Student: The target is TsaE, a tRNA threonylcarbamoyladenosine biosynthesis protein from Candidatus Marinimicrobia.

Target sequence: MVVQKFEYELNTSSPAETQSLAEHLAAQMQPGDILALEGNLAAGKTTFTQGFTHYFQIEEYAASPTFTYMNEYHAGGVTILHIDAYRLKSGAELVGMGFWEYMESGVIALIEWADIVSDILPDDCIRIIFKGGGAHPNDRNISIQSPRALTIS

Starting minibinder: MSKRKLTKEEKEYQKELKKMIKLMLEDKKVLDKLQDKVKKSGDPKEIKKYNKIWKLYYEIMFEIDANADFPKARKKRKILKELLK

In silico complex, binder last:
């Protein structure tokens, strides 16, 4: 398998800009895509997730009595699998919850804290690296690695 | 120059951020231990309460991540600490 890497370096100056970037990326997602979000606390991941889910008009619902770190959402003919890996110990735990069965069904996976489960992620996932808040609370540096060209600007 | 002098506001932001991150990491350790206990018990009521606690923890992260609203984050954290008692 030949995986071509496309790399983008971006700066955003507000939560709205980070959310707008997330919406632009959401519009280009295809069934089977994995968006792997990496970065420390306060680096922009949660803000990005809000923009991404807003694009699909996903409202947050209370989970059933199971643990809620893997949630399936259906919107507009698209199924989004939102995973918060912060509560996980490794990729093995994610696989044990049926991650690959979901992926075979054609979902789009959005994974926060993806570095925790990186041992099971394929090379052709879309990696979004939030390099931390700068001196200013609104500044974010975001690196994107994609197996295909994306429209960023 | 990669190391410019920070403004007073920027210094206060970094100070508040570091403090909040430390507190959130301490809380995470408590939540991880609670998660282990709740998973072992399997009690639906305990799972539902635990999920509420994590939802609040996620909301605190959002206030820091998106808004840098440390007063609101601290207010929500007080509620989190009560739920953990």
């Amino acid at each position: 398998m030949v995986v071509q890497k496309f790399e983008y370096e971006l700066n955003t100056s507000s939560p709205a800009e980070t959310q707008s970037l997330a919406e632009h990326l959401a519009a280009q997602m295809q069934p089977g895509d994995i968006l792997a979000l990496e970065g420390n606390l306060a680096a922009g991941k949660t803000t990005f997730t809000q923009g991404f889910t807003h694009y699909f008009q996903i409202e947050e619902y209370a989970a059933s009595p199971t643990f809620t770190y893997m949630n399936e959402y259906h919107a507009g003919g698209v199924t989004i699998l939102h995973i918060d890996a912060y509560r996980l110990k490794s990729g093995a735990e994610l696989v044990g919850m049926g991650f690959w069965e979901y992926m075979e069904s054609g979902v789009i996976a959005l994974i926060e804290w993806a570095d925790i489960v990186s041992d099971i992620l394929p090379d052709d996932c879309i990696r979004i690296i939030f390099k931390g808040g700068g001196a200013h609370p609104n500044d974010r540096n975001i690196s994107i690695q994609s197996p295909r060209a994306l429209t960023i600007s | 120059m990669s190391k410019r002098k920070l403004t007073k506001e920027e210094k206060e932001y970094q100070k508040e951020l570091k403090k909040m991150i430390k507190l959130m990491l301490e809380d995470k350790k408590v939540l991880d231990k609670l998660q282990d206990k709740v998973k072992k018990s399997g009690d639906p009521k305990e799972i539902k309460k635990y999920n509420k606690i994590w939802k609040l923890y996620y909301e605190i992260m959002f206030e820091i991540d998106a808004n840098a609203d440390f007063p609101k984050a601290r207010k929500k954290r007080k509620i989190l600490k009560e739920l953990l008692k």

Tutor: Every structure and binding effect discussed here is predicted by computation rather than measured.

Student: What happens with Glu10 to Thr, Asp36 to Arg and Ile64 to Phe in the binder?

Tutor: Predicted affinity is lower. Thr10 hydrogen-bonds to the backbone of the target's Ala135, and Phe64 rests against its Ala42, but Arg36 gives up a salt bridge to its Lys89. That lost charge pair may outweigh the gains, though the swaps' effects can't be separated.

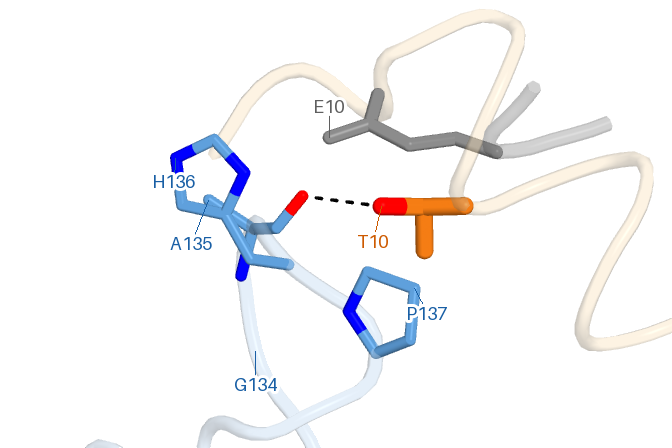
Glu10 to Thr near the target's Ala135, with the old side chain gray, the new one orange and target residues blue. Each close-up shows one of several predicted models, with close polar atoms joined by dashes; the text follows the consensus of the predictions, so the two can differ.

Student: And Lys28 to Gln?

Tutor: This is expected to hurt. Both side chains lie against the target's Tyr86, but the hydrogen bond moves from its backbone to its side chain, and the binder's Tyr57 loses touch with it. Lysine may hold that region together better.

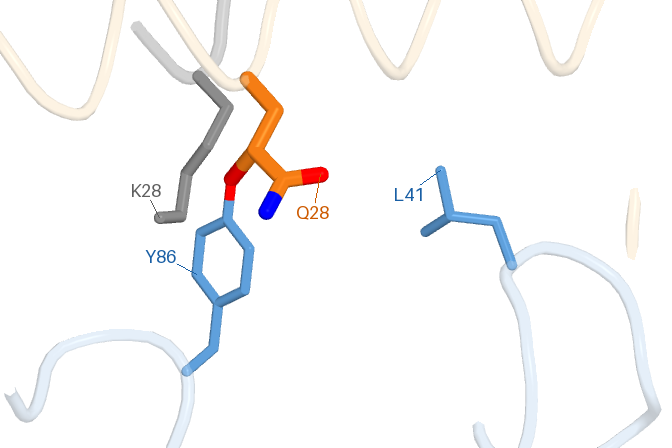
Lys28 to Gln beside the target's Leu41 and Tyr86.

Student: What about Trp54 to Tyr?

Tutor: The mutant is predicted to bind more tightly and becomes the best design so far. Tryptophan leaned on the target's Tyr86 and Arg87. Tyrosine keeps Arg87 and hydrogen-bonds to the target's Asp84, suggesting that a ring tipped with a hydroxyl suits this polar spot.

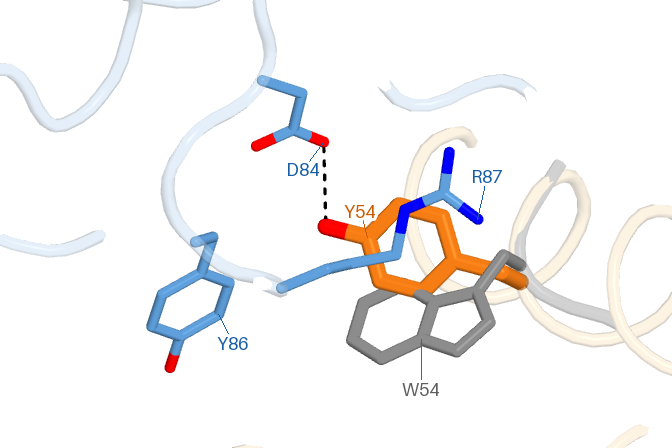
Trp54 to Tyr with the target's Asp84, Tyr86 and Arg87.

Student: With Tyr54 in place, what does Asp65 to Leu do?

Tutor: It is predicted to diminish binding sharply, leaving no reliable docking arrangement. Asp65 hydrogen-bonds to the target's backbone at Ala43, Gly44, Thr46 and Thr47. Such glycine-containing loops often cradle phosphate, so this one probably favors a negative charge, which leucine lacks.

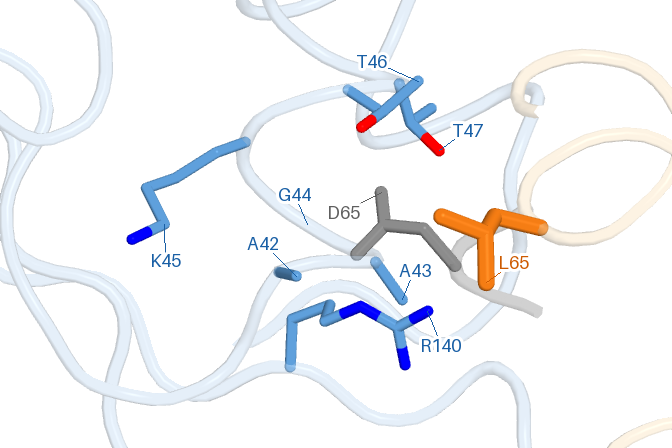
Asp65 to Leu beside the target's stretch from Ala42 to Thr47.

Student: How about Glu10 to Asp, Tyr13 to Trp and Tyr54 to Met?

Tutor: Predicted affinity is far lower, and the binder's placement is uncertain. Methionine cannot make Tyr54's hydrogen bond to the target's Asp84, while the other swaps alter residues touching its Ala135, His136 and Pro137. Any could contribute.

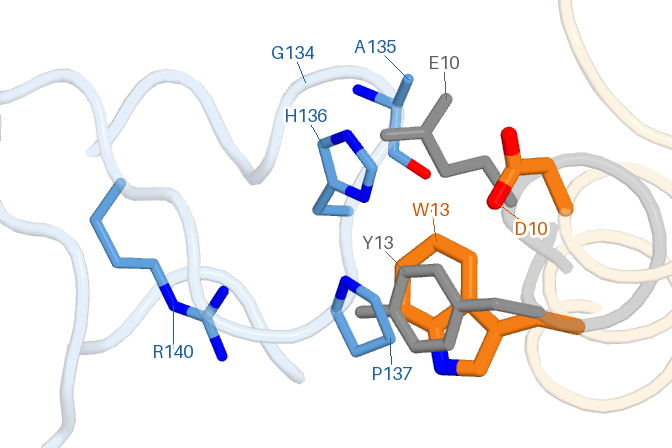
Tyr13 to Trp and Glu10 to Asp near the target's Ala135, His136 and Pro137.

Student: And Asp65 to Gln?

Tutor: It is expected to hurt badly, with no trustworthy model of the complex. Glutamine can hydrogen-bond but is neutral and longer, so polarity alone seems unable to replace aspartate in the target's loop.

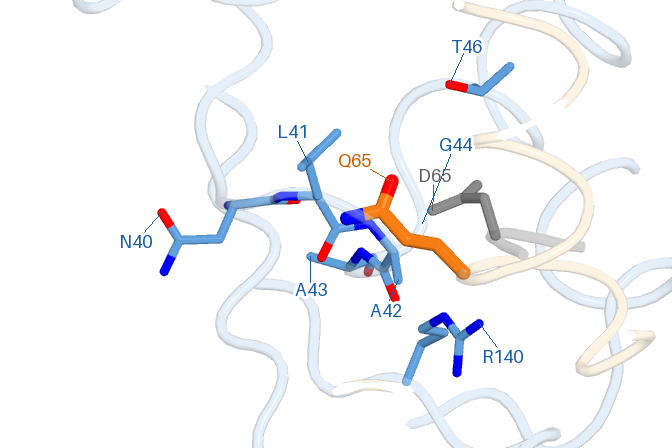
Asp65 to Gln, overlaid on the earlier design's pose, near the target's Ala42, Gly44 and Thr46.

Student: What comes of Gln35 to Ser?

Tutor: The mutant is predicted to bind more weakly. Glutamine hydrogen-bonded to the backbone of the target's Arg87, whereas serine, probably too short, only grazes that residue. The binder's Asn51 also loses its bond to the target's Thr66.

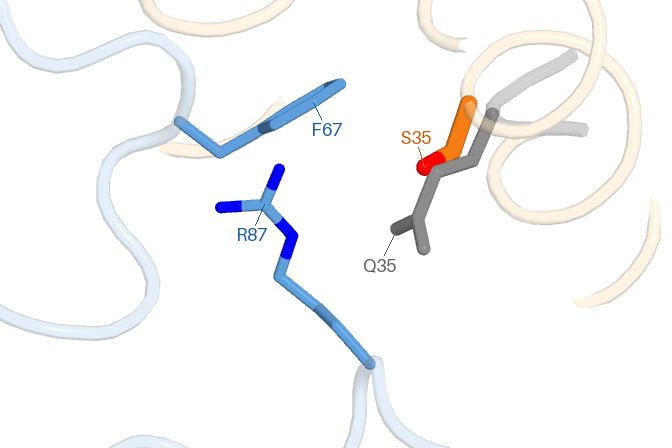
Gln35 to Ser near the target's Phe67 and Arg87.

Student: Suppose we combine Gln35 to Glu, Asp36 to Arg and Tyr50 to Arg?

Tutor: That is predicted to be very harmful, and no dependable pose emerges. The original residues met the target's Arg87, Lys89 and Phe67. Adding arginines near this positive patch could cause repulsion, although that is only an inference.

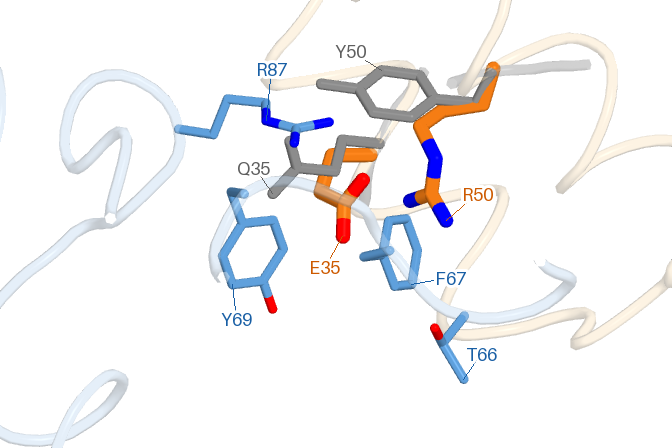
Gln35 to Glu and Tyr50 to Arg, overlaid on the earlier design's pose, near the target's Phe67 and Arg87.

Student: What about Lys28 to Leu, Ile47 to Tyr and Tyr58 to Gln?

Tutor: Predicted affinity is much lower. Leu28 still touches the target's Tyr86 but cannot hydrogen-bond to it, and Tyr47 keeps the target's Phe67 while losing Thr66. Gln58 abandons tyrosine's contacts with the target's Thr46 and Glu112. With so many losses, no one swap can be blamed.

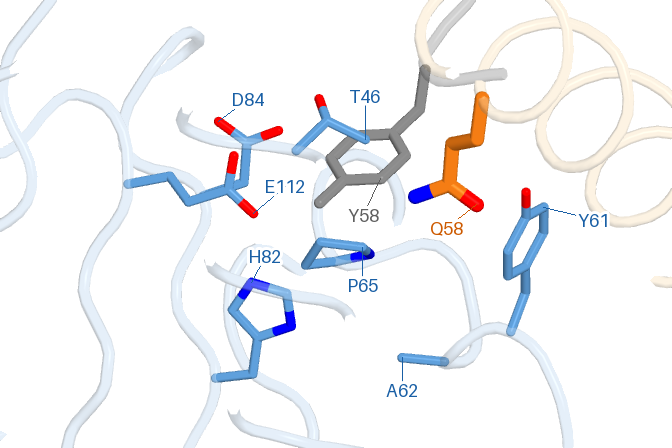
Tyr58 to Gln near the target's Thr46, Asp84 and Glu112.

Student: And Met61 to Val?

Tutor: This is predicted to diminish binding. Methionine spans the target's Leu41 and Tyr86, while valine reaches only Leu41. A long, flexible hydrophobic side chain seems to fit this gap better.

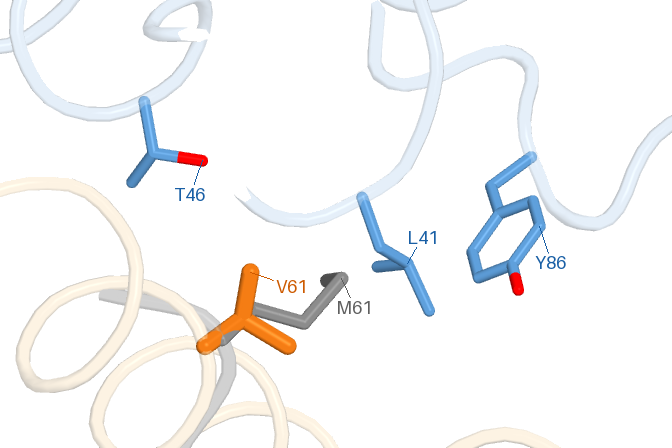
Met61 to Val with the target's Leu41, Thr46 and Tyr86.

Student: How does Tyr58 to Phe fare?

Tutor: It is predicted to bind far more weakly. The ring still lies against the target's Thr46, but the hydrogen bond to its Glu112 is gone. Since only the hydroxyl was removed, that bond is probably an important anchor.

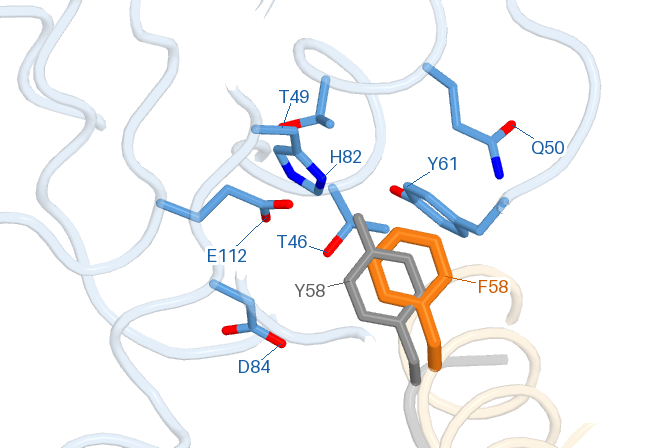
Tyr58 to Phe near the target's Thr46, His82 and Glu112.

Student: What do Leu25 to Lys, Leu56 to Ile and Phe62 to Tyr do?

Tutor: Together they are predicted to boost binding, and this becomes the best design so far. Tyr62 keeps phenylalanine's contacts with the target's Thr46 and Gln50 and adds a hydrogen bond to its Gln19. Lys25 loosens contact with the target's Leu41, and position 56 stays off the interface. The added bond is a plausible cause, but is not isolated.

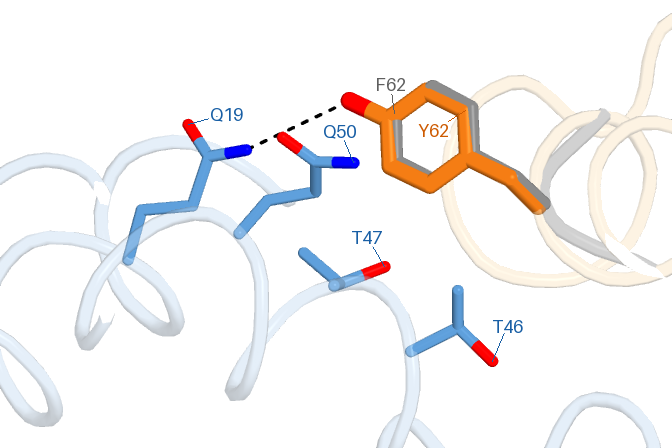
Phe62 to Tyr with the target's Gln19, Thr46 and Gln50.

Student: Building on those three, what about Val38 to Ile?

Tutor: It is predicted to be harmless, though no improvement, so valine stays. Both hydrophobic side chains rest on the target's Phe67, and the extra carbon finds no new partner.

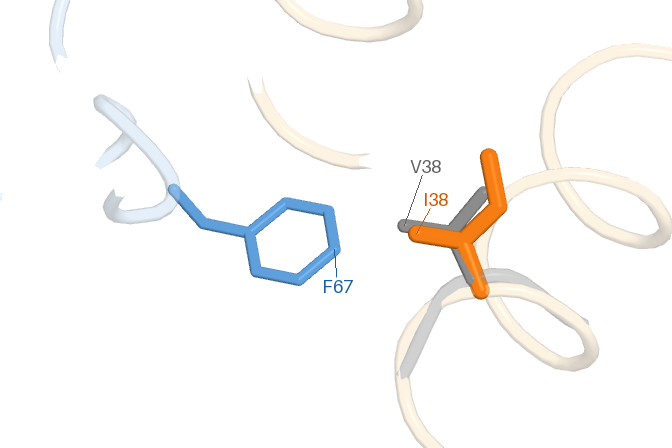
Val38 to Ile beside the target's Phe67.

Student: And Glu9 to Arg, Glu10 to Gln and Lys55 to Phe?

Tutor: Predicted affinity is lower. Gln10 keeps contact with the target's Ala135, and positions 9 and 55 lose only glancing contacts. Elsewhere the binder's Tyr13, Gln35 and Lys39 each lose an interaction, but the local changes don't explain why.

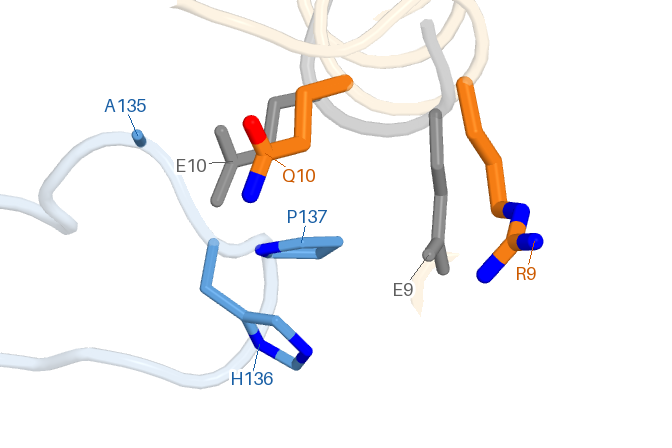
Glu10 to Gln and Glu9 to Arg near the target's Ala135 and His136.

Student: What about Gln35 to Gly, Lys39 to Glu and Tyr62 to Phe?

Tutor: The combination is expected to hurt. Lys39 paired with the target's Glu93, whereas Glu39 puts a like charge beside it, despite gaining a salt bridge to the target's Arg87. Gly35 has no side chain to offer Arg87, and Phe62 drops the bond to the target's Gln19. Each may contribute.

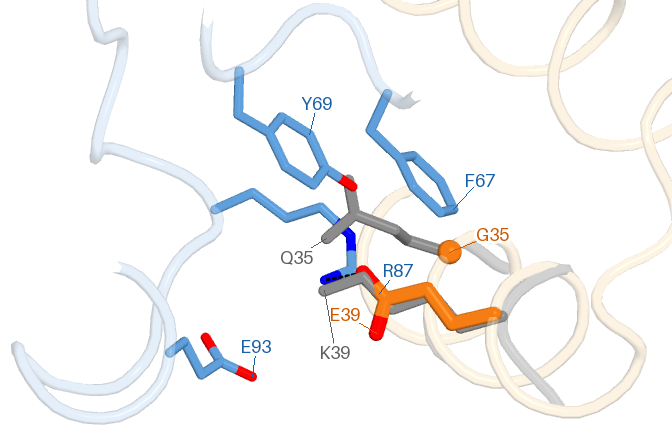
Lys39 to Glu and Gln35 to Gly near the target's Phe67, Arg87 and Glu93.

Student: How do Val38 to His, Tyr50 to Asn and Glu59 to Asp turn out?

Tutor: They are predicted to diminish binding greatly. His38 loses valine's contact with the target's Phe67, and Asn50 trades ring packing against its Arg87 for a hydrogen bond. Position 59 has no lasting contact either way. Lost packing may be the cost.

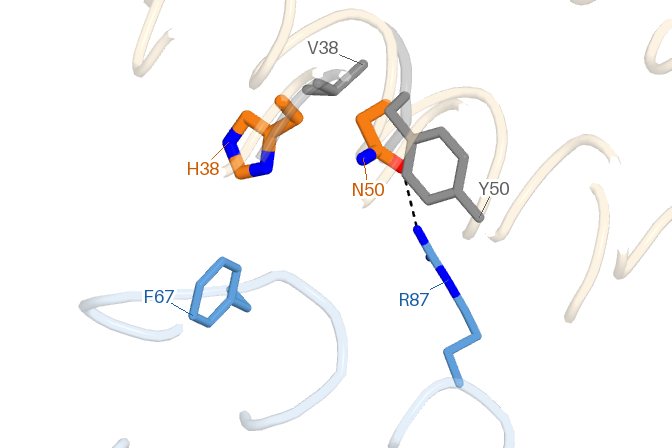
Tyr50 to Asn and Val38 to His near the target's Phe67 and Arg87.

Student: And Ser2 to Lys, Tyr58 to Lys and Asp65 to Glu?

Tutor: Predicted affinity is far lower. Lys58 forms salt bridges with the target's Asp84 and Glu112 but leaves Thr46. Glu65 still hydrogen-bonds into the target's loop, though the binder's Ala66 comes away from the target's Thr47. Position 2 stays clear. The missing ring or the longer acid could be responsible, and new salt bridges need not mean tighter predicted binding.

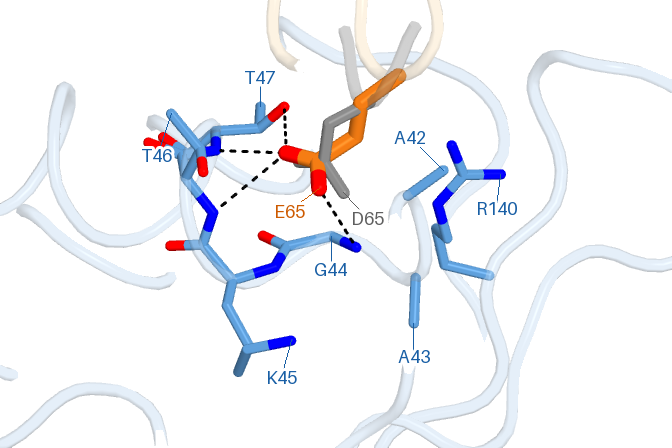
Asp65 to Glu beside the target's Gly44, Lys45, Thr46 and Thr47.

Student: What of Ile21 to Glu, Asp32 to Asn and Met61 to Trp?

Tutor: This mutant is predicted to bind much more weakly. Glu21 sets a charge against the target's hydrophobic Leu41. Trp61 gains the target's Asn40 and Trp113 but loses its Tyr86, while position 32 has no stable contact. Misplaced charge and bulk are both plausible causes.

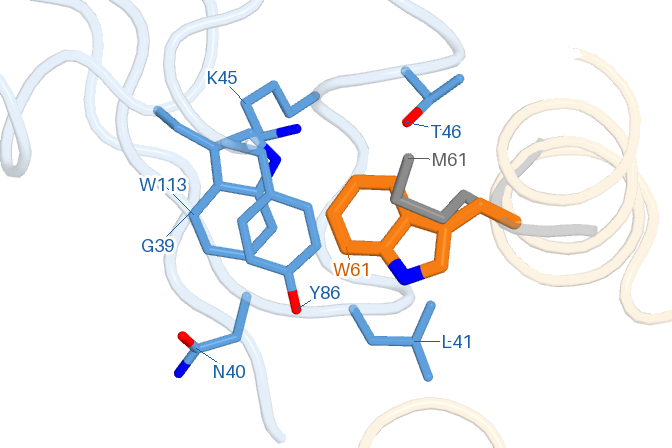
Met61 to Trp among the target's Asn40, Leu41, Tyr86 and Trp113.

Student: And Glu10 to Pro, Lys39 to Tyr and Tyr54 to Asp?

Tutor: These are predicted to be very harmful, and the binder cannot be placed reliably. Proline may disrupt the binder's first helix, Tyr39 cannot form a salt bridge with the target's Glu93, and Asp54 might repel its Asp84.

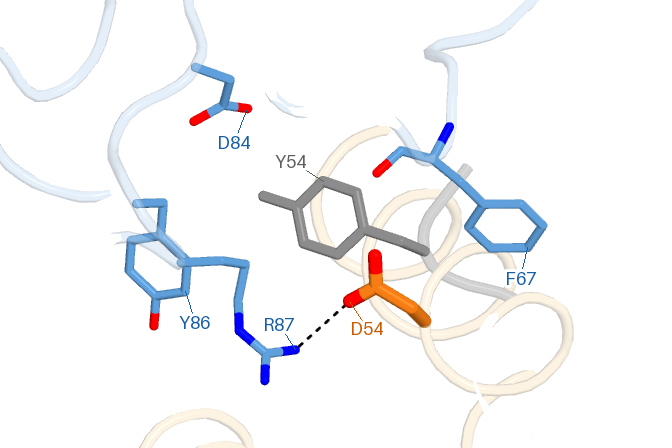
Tyr54 to Asp near the target's Asp84, Tyr86 and Arg87.

Student: Which design is best overall?

Tutor: The one carrying Trp54 to Tyr, Leu25 to Lys, Leu56 to Ile and Phe62 to Tyr. Its predicted affinity is far higher than the starting design's, and its interface is confidently modelled.

Final sequence: MSKRKLTKEEKEYQKELKKMIKLMKEDKKVLDKLQDKVKKSGDPKEIKKYNKIYKIYYEIMYEIDANADFPKARKKRKILKELLK

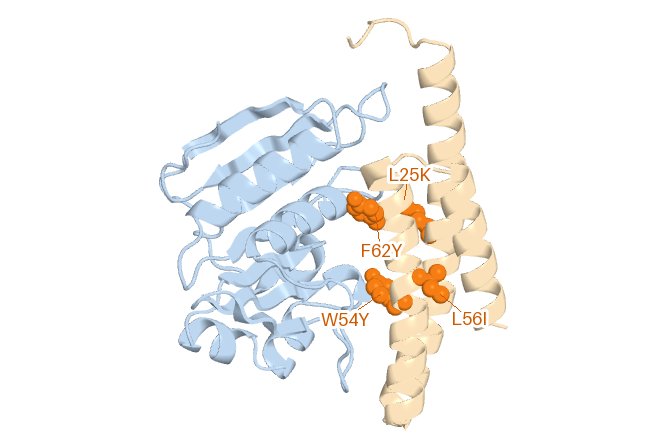
The whole final complex, with the target pale blue, the binder pale orange and side chains that differ from the start as orange spheres.

Student: So what does this target want from a binder?

Tutor: The predictions favor aspartate at binder position 65 for the target's Ala43 to Thr47 loop, and tyrosines at 54 and 58 for its Asp84 and Glu112. With less certainty, they favor tyrosine at 62 for its Gln19.

Around that core, they favor the binder's Met61 spanning the target's Leu41 and Tyr86, Lys28 at its Tyr86, and Gln35 reaching its Arg87. Combined swaps also suggest keeping hydrophobic residues at binder positions 21 and 38, a ring at 50, and the charges of Asp36 and Lys39.

They disfavor neutralizing position 65, removing the hydroxyl at 58, shortening 35 or 61, and probably placing like charges together across the interface.